Editing a nanobody against a Levilactobacillus DUF1819 protein

The target is an inner membrane protein (DUF1819) from Levilactobacillus, or possibly one domain of it: MAQYSASMITHSFWFDEFSQYLALREQGIDDDDIRLMSIDENYFQQRSKARARDMIRTVQRRAGVLDEDYFDLFPSLDLANQKLMNLIAILKLNHLFDDFMYEVYRSELLLGDAKLHSYEVEAFFNQKQVSSPQIATWTEQTIHRLSGTFKTFLREADLLEDQSDFDLVKRPLLDTRLEVLLQAKGATRQLAALLGR

The starting nanobody, numbered sequentially along the chain, is: EVQLQESGGGLVQAGGSLRLSCAASGRPISRYFMGWFRQAPGKEREFVAEIMPRSGIAYYADSVKGRFTISRDNAKNTVYLQMNSLKPEDTAVYYCAARRPGYPSPQYWGQGTQVTVSS

Predicted starting complex, target first:
């Protein structure tokens, strides 16, 4: 049984922070020291100590679902593909968002419609509430905030562009090396979603 | 400093095979992207293949996919390029290269080995 979480509603995409974190790791600074830099020195320029603590914990968890092959590749990627790697980490950590990418985003690429309407996002969550006892207990407010978070993250990853009545669905230009790495690591759902296959 | 020495080049008939070797000294290659590049007369040096330091995941130029295989033996500090189904277009000087993660291009290069494919 898949475990679903709504914890993303309090999180940001944090690409700049993710990138800075990986650079500090490359310098050999351990995770405990990076956490102290975030909280005590506000290295990542967050609005409060509480936010700095939440941010670095989340970024470290996101990086923790990737291995060193991803980190070795990251500096060689252009900005767009670096953001895609950040997104991939988030998808690996959040199963519901991974489902949204595979079932909703991917479907828009396959059908060639290129438009994601609010009713399609609502249909996804309605179906999940019917099929998952866990999600069935979530409030309408929680679902609404998750919907907004998913769209915001995809816009920051340049996979959606906000229009008045819908989001324009954008196909990424995936770096061949990232594609090969995703295949080799068994990230077949994420790769299928990004390629529209 | 990493010193790289290629070997295994030569003359081969089209459709044939060669295995190139690149012996490294000075530093272990285990933490480098190791690669092969080639330069035909009158042309610019071009990427052929590269292998990641940890996992051995490899990347290939489209022109060689399915025919060439890069591999490494960290215990021998050596990188290989197995070249099968060779074509006259593969004729070039082949260079071994070492690239640190985080850098867009190699820092260390070998002297090169000539591969000539006759029709």
């Amino acid at each position: 049984m898949a475990q679903y979480s709504a914890s993303m509603i309090t999180h940001s995409f944090w690409f700049d922070e993710f990138s800075q974190y990986l650079a500090l790791r490359e310098q050999g600074i351990d995770d405990d020291d990076i956490r102290l830099m975030s909280i005590d020195e506000n290295y990542f320029q967050q609005r409060s100590k509480a936010r700095a603590r939440d941010m670095i914990r989340t970024v470290q968890r996101r990086a923790g679902v990737l291995d060193e092959d991803y980190f070795d590749l990251f500096p060689s990627l252009d900005l767009a593909n670096q953001k895609l790697m950040n997104l991939i980490a988030i998808l690996k950590l959040n199963h519901l968002f991974d489902d949204f990418m595979y079932e909703v985003y991917r479907s828009e690429l396959l059908l060639g419609d290129a438009k994601l309407h609010s009713y399609e996002v609502e249909a996804f969550f309605n179906q999940k509430q019917v099929s998952s006892p866990q999600i069935a207990t979530w409030t309408e407010q929680t679902i609404h905030r998750l919907s907004g978070t998913f769209k915001t993250f995809l816009r920051e990853a340049d996979l959606l562009e906000d229009q008045s009545d819908f989001d324009l669905v954008k196909r990424p230009l995936l770096d061949t090396r990232l594609e090969v790495l995703l295949q080799a690591k068994g990230a077949t759902r994420q790769l299928a979603a990004l390629l529209g296959r | 400093e990493v010193q790289l020495q290629e070997s295994g080049g030569g003359l081969v008939q089209a459709g044939g095979s060669l295995r190139l070797s690149c012996a490294a000294s000075g530093r272990p290659i285990s933490r480098y992207f190791m690669g092969w590049f080639r330069q035909a007369p009158g042309k610019e040096r071009e990427f052929v293949a590269e292998i990641m330091p940890r996992s051995g995941i490899a990347y290939y130029a489209d022109s060689v996919k399915g025919r060439f295989t890069i591999s490494r033996d960290n215990a021998k500090n050596t990188v290989y390029l197995q070249m099968n189904s060779l074509k006259p277009e593969d004729t070039a000087v082949y260079y071994c290269a070492a690239r640190r993660p985080g850098y867009p291009s190699p820092q260390y290069w070998g002297q090169g080995t000539q591969v000539t494919v006759s029709s």

All structures and binding effects here are computed predictions, not measurements.

The first variant combines p.Pro53Leu and p.Arg54Pro in the binder's CDR2, and it is computed to be unfavorable relative to the starting design, our initial incumbent. In that design, Pro53 only grazes the target's Asp72, while Arg54 lies against the target's Glu68 and forms salt bridges with Glu68 and Asp72. The variant has no reliable pose from which to read new contacts. Losing a positive side chain beside an acidic patch is a plausible cost, but shifting a proline along the loop could also reshape the backbone, and the two effects cannot be separated.

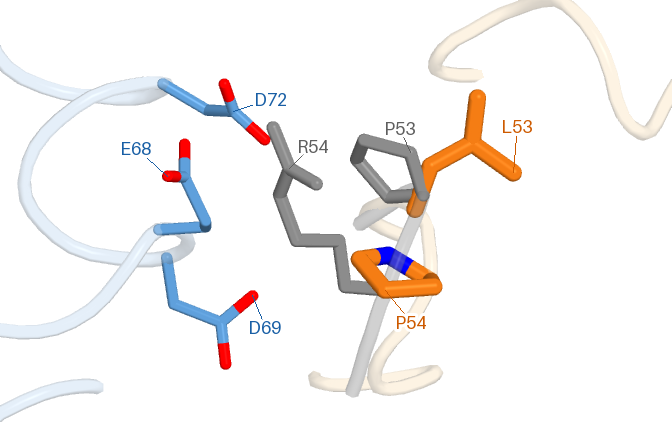
Binder edits p.Pro53Leu and p.Arg54Pro near target Glu68, Asp69 and Asp72, with old side chains gray, new ones orange and target residues blue. The close-ups each come from a single predicted structure, whose polar contacts are dashed; the description keeps to bonds found in a majority of the models.

Next is p.Pro106Ala in CDR3, which is computed to be favorable. Neither proline nor alanine keeps a steady contact with the target here, and the binder's Pro101 even loses its packing against the target's Asp72, so the contacts do not explain the gain. Removing proline's backbone restriction may let the loop settle differently. This variant becomes the incumbent.

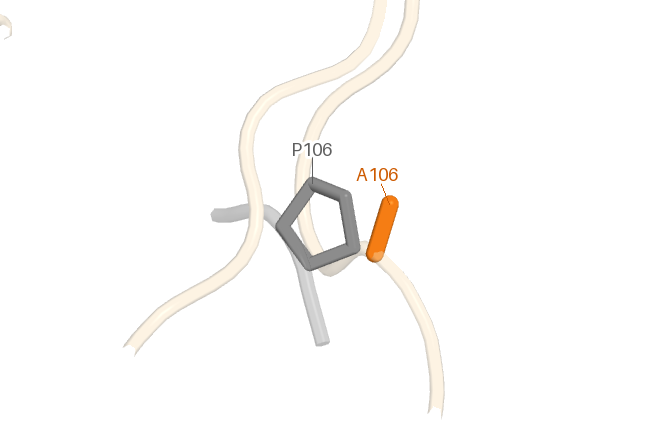
The binder edit p.Pro106Ala, with no target residue close enough to be drawn.

Pairing p.Arg54Asn with p.Ile57Ala in CDR2 is computed to be strongly unfavorable. The incumbent uses Arg54 for salt bridges to the target's Glu68 and Asp72, and Ile57 to cover the target's Ala184. With both replaced, the binder has no well-defined placement. Asparagine is neutral and much shorter than arginine, and alanine offers far less hydrophobic surface than isoleucine. Either change could be responsible, and neither is kept.

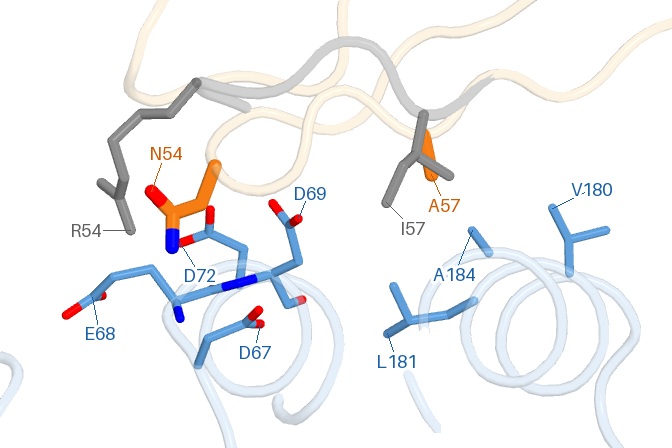
Binder edits p.Arg54Asn and p.Ile57Ala, laid onto the earlier design's pose, near target Glu68, Asp72 and Ala184.

For p.Tyr59Arg, also in CDR2, the computed effect is strongly unfavorable. The binder's Tyr59 rests against the target's Arg177 and Val180, where an aromatic ring can meet both the long arginine side chain and the small hydrophobic valine. The arginine variant yields no trustworthy pose. It probably suffers from giving up the ring and from bringing a positive charge next to Arg177. Tyr59 stays in the incumbent.

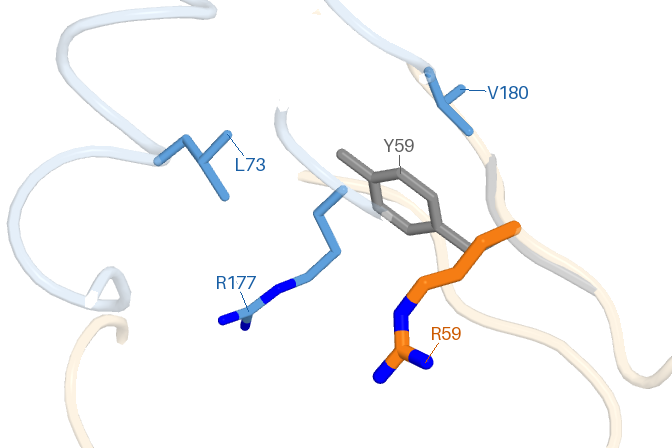
The binder edit p.Tyr59Arg, laid onto the earlier design's pose, near target Leu73, Arg177 and Val180.

The single edit p.Arg54Asp is computed to be highly unfavorable. Where the binder's arginine pairs with the target's Glu68 and Asp72, aspartate would present a short, negatively charged side chain to negatively charged partners, and no dependable pose emerges. Repulsion in place of attraction is the likely explanation. Because nothing else changes, this variant shows that position 54 matters in its own right, and Arg54 is retained.

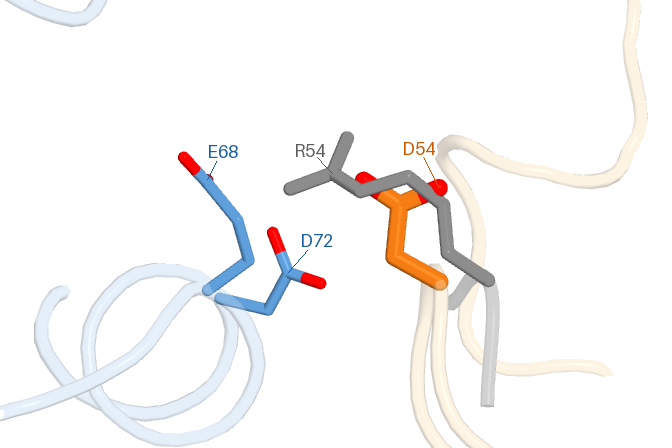
The binder edit p.Arg54Asp, laid onto the earlier design's pose, near target Glu68 and Asp72.

In CDR3, p.Arg100Leu is computed to be about neutral. The binder's Arg100 has no persistent contact with the target, and neither does the leucine that replaces it. Trading a charged side chain for a hydrophobic one is a big chemical change, but here there is no salt bridge to the target to lose and no new packing to gain. The incumbent is unchanged.

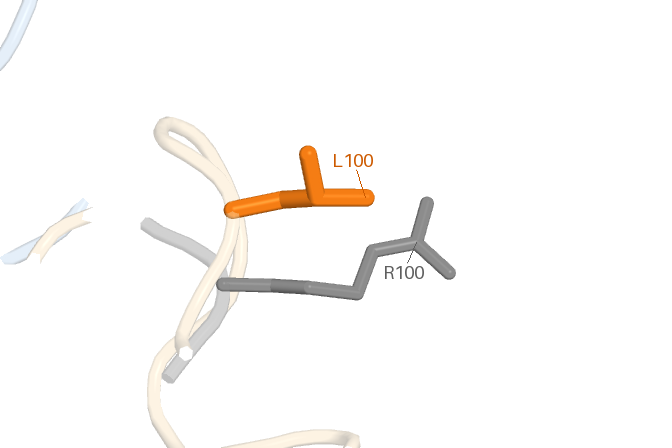
The binder edit p.Arg100Leu, with no target residue near enough to appear.

Moving to CDR1, p.Phe33Leu is computed to be very unfavorable. The binder's Phe33 packs against Asp72 on a target helix, and with leucine there the complex has no convincing arrangement. Both side chains are hydrophobic, so hydrophobicity alone appears insufficient. The broad, flat ring may fill the space against the helix in a way that a smaller, branched side chain cannot. Phe33 remains.

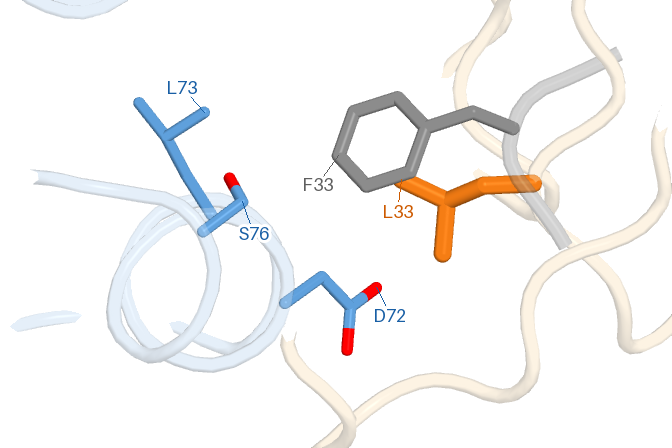
The binder edit p.Phe33Leu near target Asp72, Leu73 and Ser76.

Back in CDR2, the combination of p.Arg54Leu and p.Ser55Ile is computed to be strongly unfavorable. In the incumbent, Arg54 forms its salt bridges with the target's Glu68 and Asp72, and Ser55 hydrogen bonds to the target's Asp69. The variant cannot be placed with any certainty. Neither new side chain can donate a hydrogen bond, so the pair would probably cover carboxylates without replacing the water that normally surrounds them. How much each edit costs is unknown, and both are dropped.

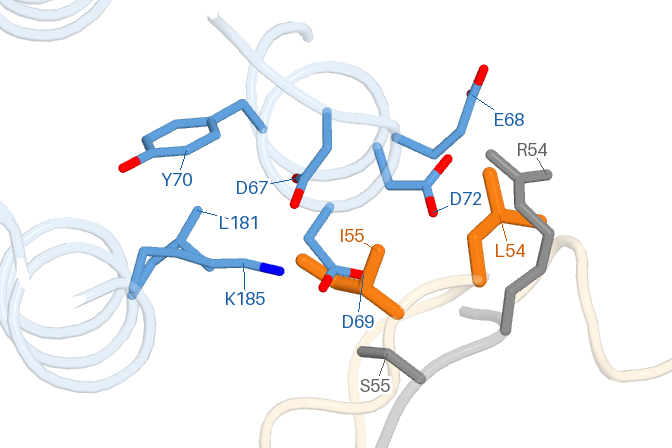
Binder edits p.Arg54Leu and p.Ser55Ile, laid onto the earlier design's pose, near target Glu68, Asp69 and Asp72.

With p.Tyr59Phe in CDR2, the computed change is favorable. Phenylalanine lies against the target's Arg177 and Val180 just as tyrosine does, so the contact partners alone do not account for the difference. The edit removes only the hydroxyl, a polar group that may be costly to bury without a good partner. Together with the arginine variant, this suggests that the site suits a nonpolar aromatic ring. Phe59 joins Ala106 in the new incumbent.

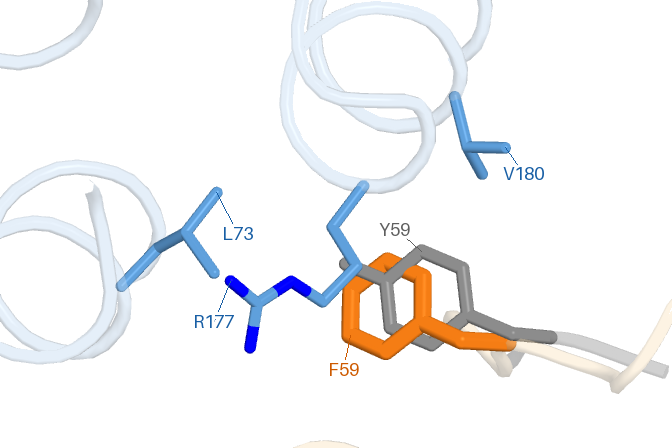
The binder edit p.Tyr59Phe near target Leu73, Arg177 and Val180.

The CDR3 edit p.Pro101Arg is computed to make little difference. In the current incumbent, Pro101 is once again packed against the target's Asp72. Arginine preserves that packing and adds salt bridges to the target's Glu26 and Asp72. Their benefit may be offset by the cost of desolvating the charges and ordering a long, flexible side chain in place of a rigid one. Additional contacts do not guarantee a better prediction, and Pro101 is kept.

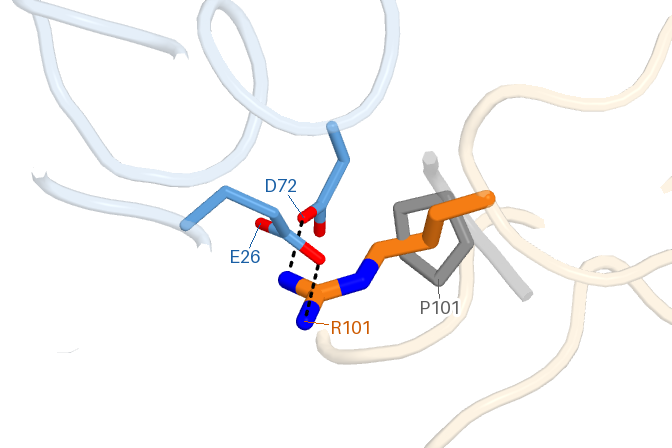
The binder edit p.Pro101Arg near target Glu26 and Asp72.

Taken together, p.Ala58Leu in CDR2 and p.Pro101Val in CDR3 are computed to be unfavorable. The binder's residue 58 only brushes the target's Val180, whether it is alanine or leucine, and Val101 sits against the target's Asp72 as proline does. These similar contacts leave the decline unexplained. The added bulk at 58 or the branched side chain at 101 might disturb the local structure, but neither edit is tested alone. The incumbent stands.

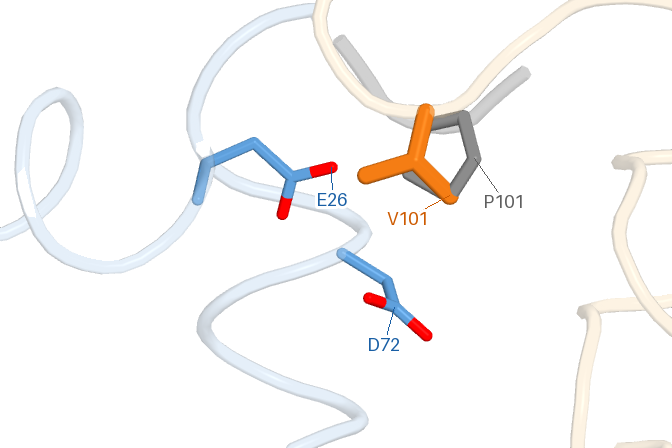
The binder edit p.Pro101Val near target Glu26 and Asp72.

Another variant joins p.Arg100Leu with p.Ala106Leu, both in CDR3, and is computed to be strongly favorable. Neither position has a stable contact with the target before or after the change. What does appear is packing between the binder's unedited Pro104 and the target's Pro75 and Ser76, which suggests that the leucines help shape the loop so that Pro104 meets the helix. Leu100 alone is about neutral in the earlier Tyr59 background, but Leu106 is never tested without it, so the gain belongs to the pair. Both leucines enter the incumbent.

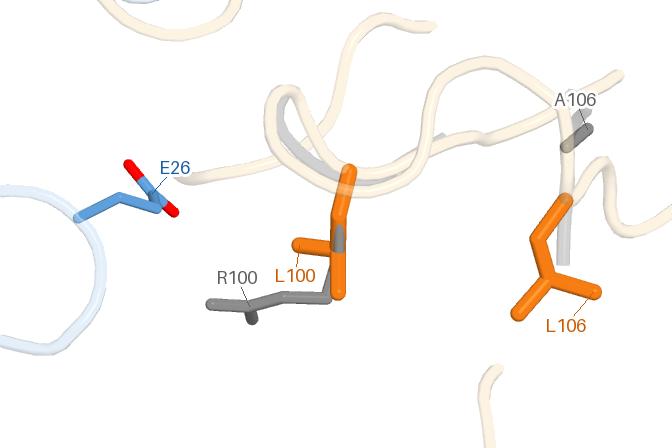
Binder edits p.Arg100Leu and p.Ala106Leu, with target Glu26 drawn.

At the start of CDR2, p.Glu50Leu is computed to be strongly unfavorable. The binder's Glu50 makes only marginal contact with the target's Arg177, yet the leucine variant has no credible pose. So light a contact does not readily explain so large an effect. One possibility is that the glutamate offsets the positive charges of the target's Arg177 and the binder's Arg99, which lie close together; another is that it supports the binder's own loops. Glu50 stays.

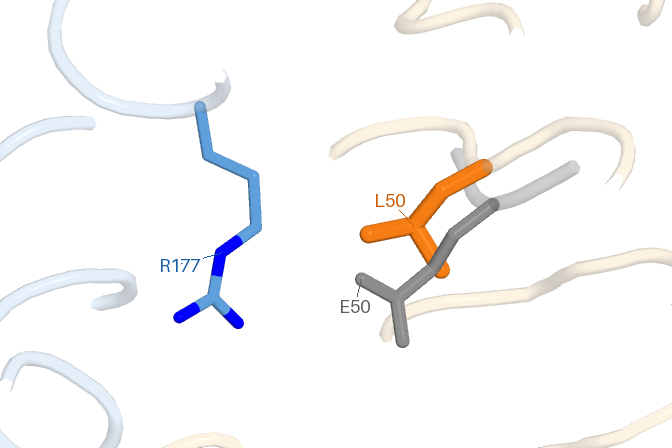
The binder edit p.Glu50Leu near target Arg177.

For p.Arg54His in CDR2, the computed result is essentially no change. Histidine keeps arginine's packing against the target's Glu68, and a hydrogen bond to the target's Asp72 takes the place of the salt bridges. A full positive charge therefore seems dispensable, provided the side chain can both lie against Glu68 and donate to Asp72. Proline and leucine side chains cannot donate, aspartate carries the opposing charge, and asparagine may be too small, although only aspartate is tested without a second edit. The incumbent keeps Arg54.

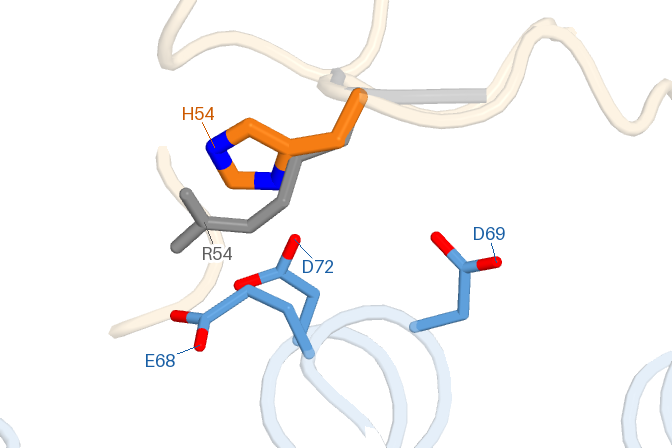
The binder edit p.Arg54His near target Glu68, Asp69 and Asp72.

Replacing a CDR3 proline through p.Pro101Gly is computed to be highly unfavorable. The binder's Pro101 packs against the target's Asp72, whereas glycine only skims Asp72, Pro75 and Ser76. Glycine removes the side chain and makes the backbone much more flexible, and both could loosen the loop's fit. Since arginine is tolerated here, the position seems to need a suitable side chain more than proline specifically. The edit is not carried forward.

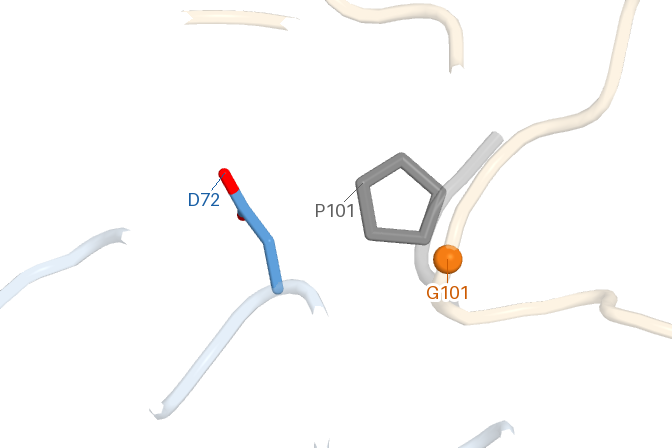
The binder edit p.Pro101Gly near target Asp72.

The best design overall carries p.Tyr59Phe, p.Arg100Leu and p.Pro106Leu relative to the start, the last reached by way of alanine. It is computed to be far more favorable than the starting nanobody, and its interface is predicted with confidence.

Its sequence is: EVQLQESGGGLVQAGGSLRLSCAASGRPISRYFMGWFRQAPGKEREFVAEIMPRSGIAFYADSVKGRFTISRDNAKNTVYLQMNSLKPEDTAVYYCAARLPGYPSLQYWGQGTQVTVSS

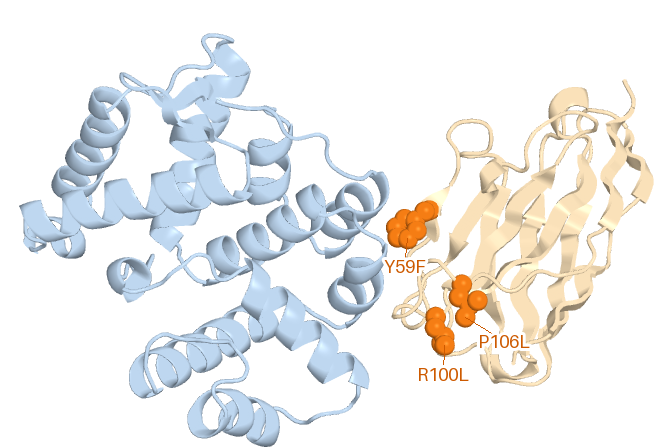
The final complex, with the target pale blue, the binder pale orange and the side chains that differ from the start as orange spheres.

Against this helical site, the predictions favor a binder that meets the target's acidic Glu68, Asp69 and Asp72 with both hydrogen bond donors and close packing. On the binder, that means arginine or histidine at 54, the aromatic Phe33, and proline or arginine at 101. Ser55 hydrogen bonds to Asp69 in the final model, while Met52 and Pro53 pack against Asp69 and Asp72 respectively, though their individual contributions are untested.

Toward the target's Arg177, Val180 and Ala184, the predictions favor phenylalanine at binder position 59 and keeping Glu50, with Ile57 covering Ala184. In CDR3 they favor Leu100 and Leu106 together, which accompany the packing of Pro104 on the target's Pro75 and Ser76, while the binder's Arg99 hydrogen bonds to Ser76. They argue against a negative charge at binder position 54, hydrophobic side chains at 54 and 55 together, a positive charge at 59, leucine at 33 or 50, and glycine at 101.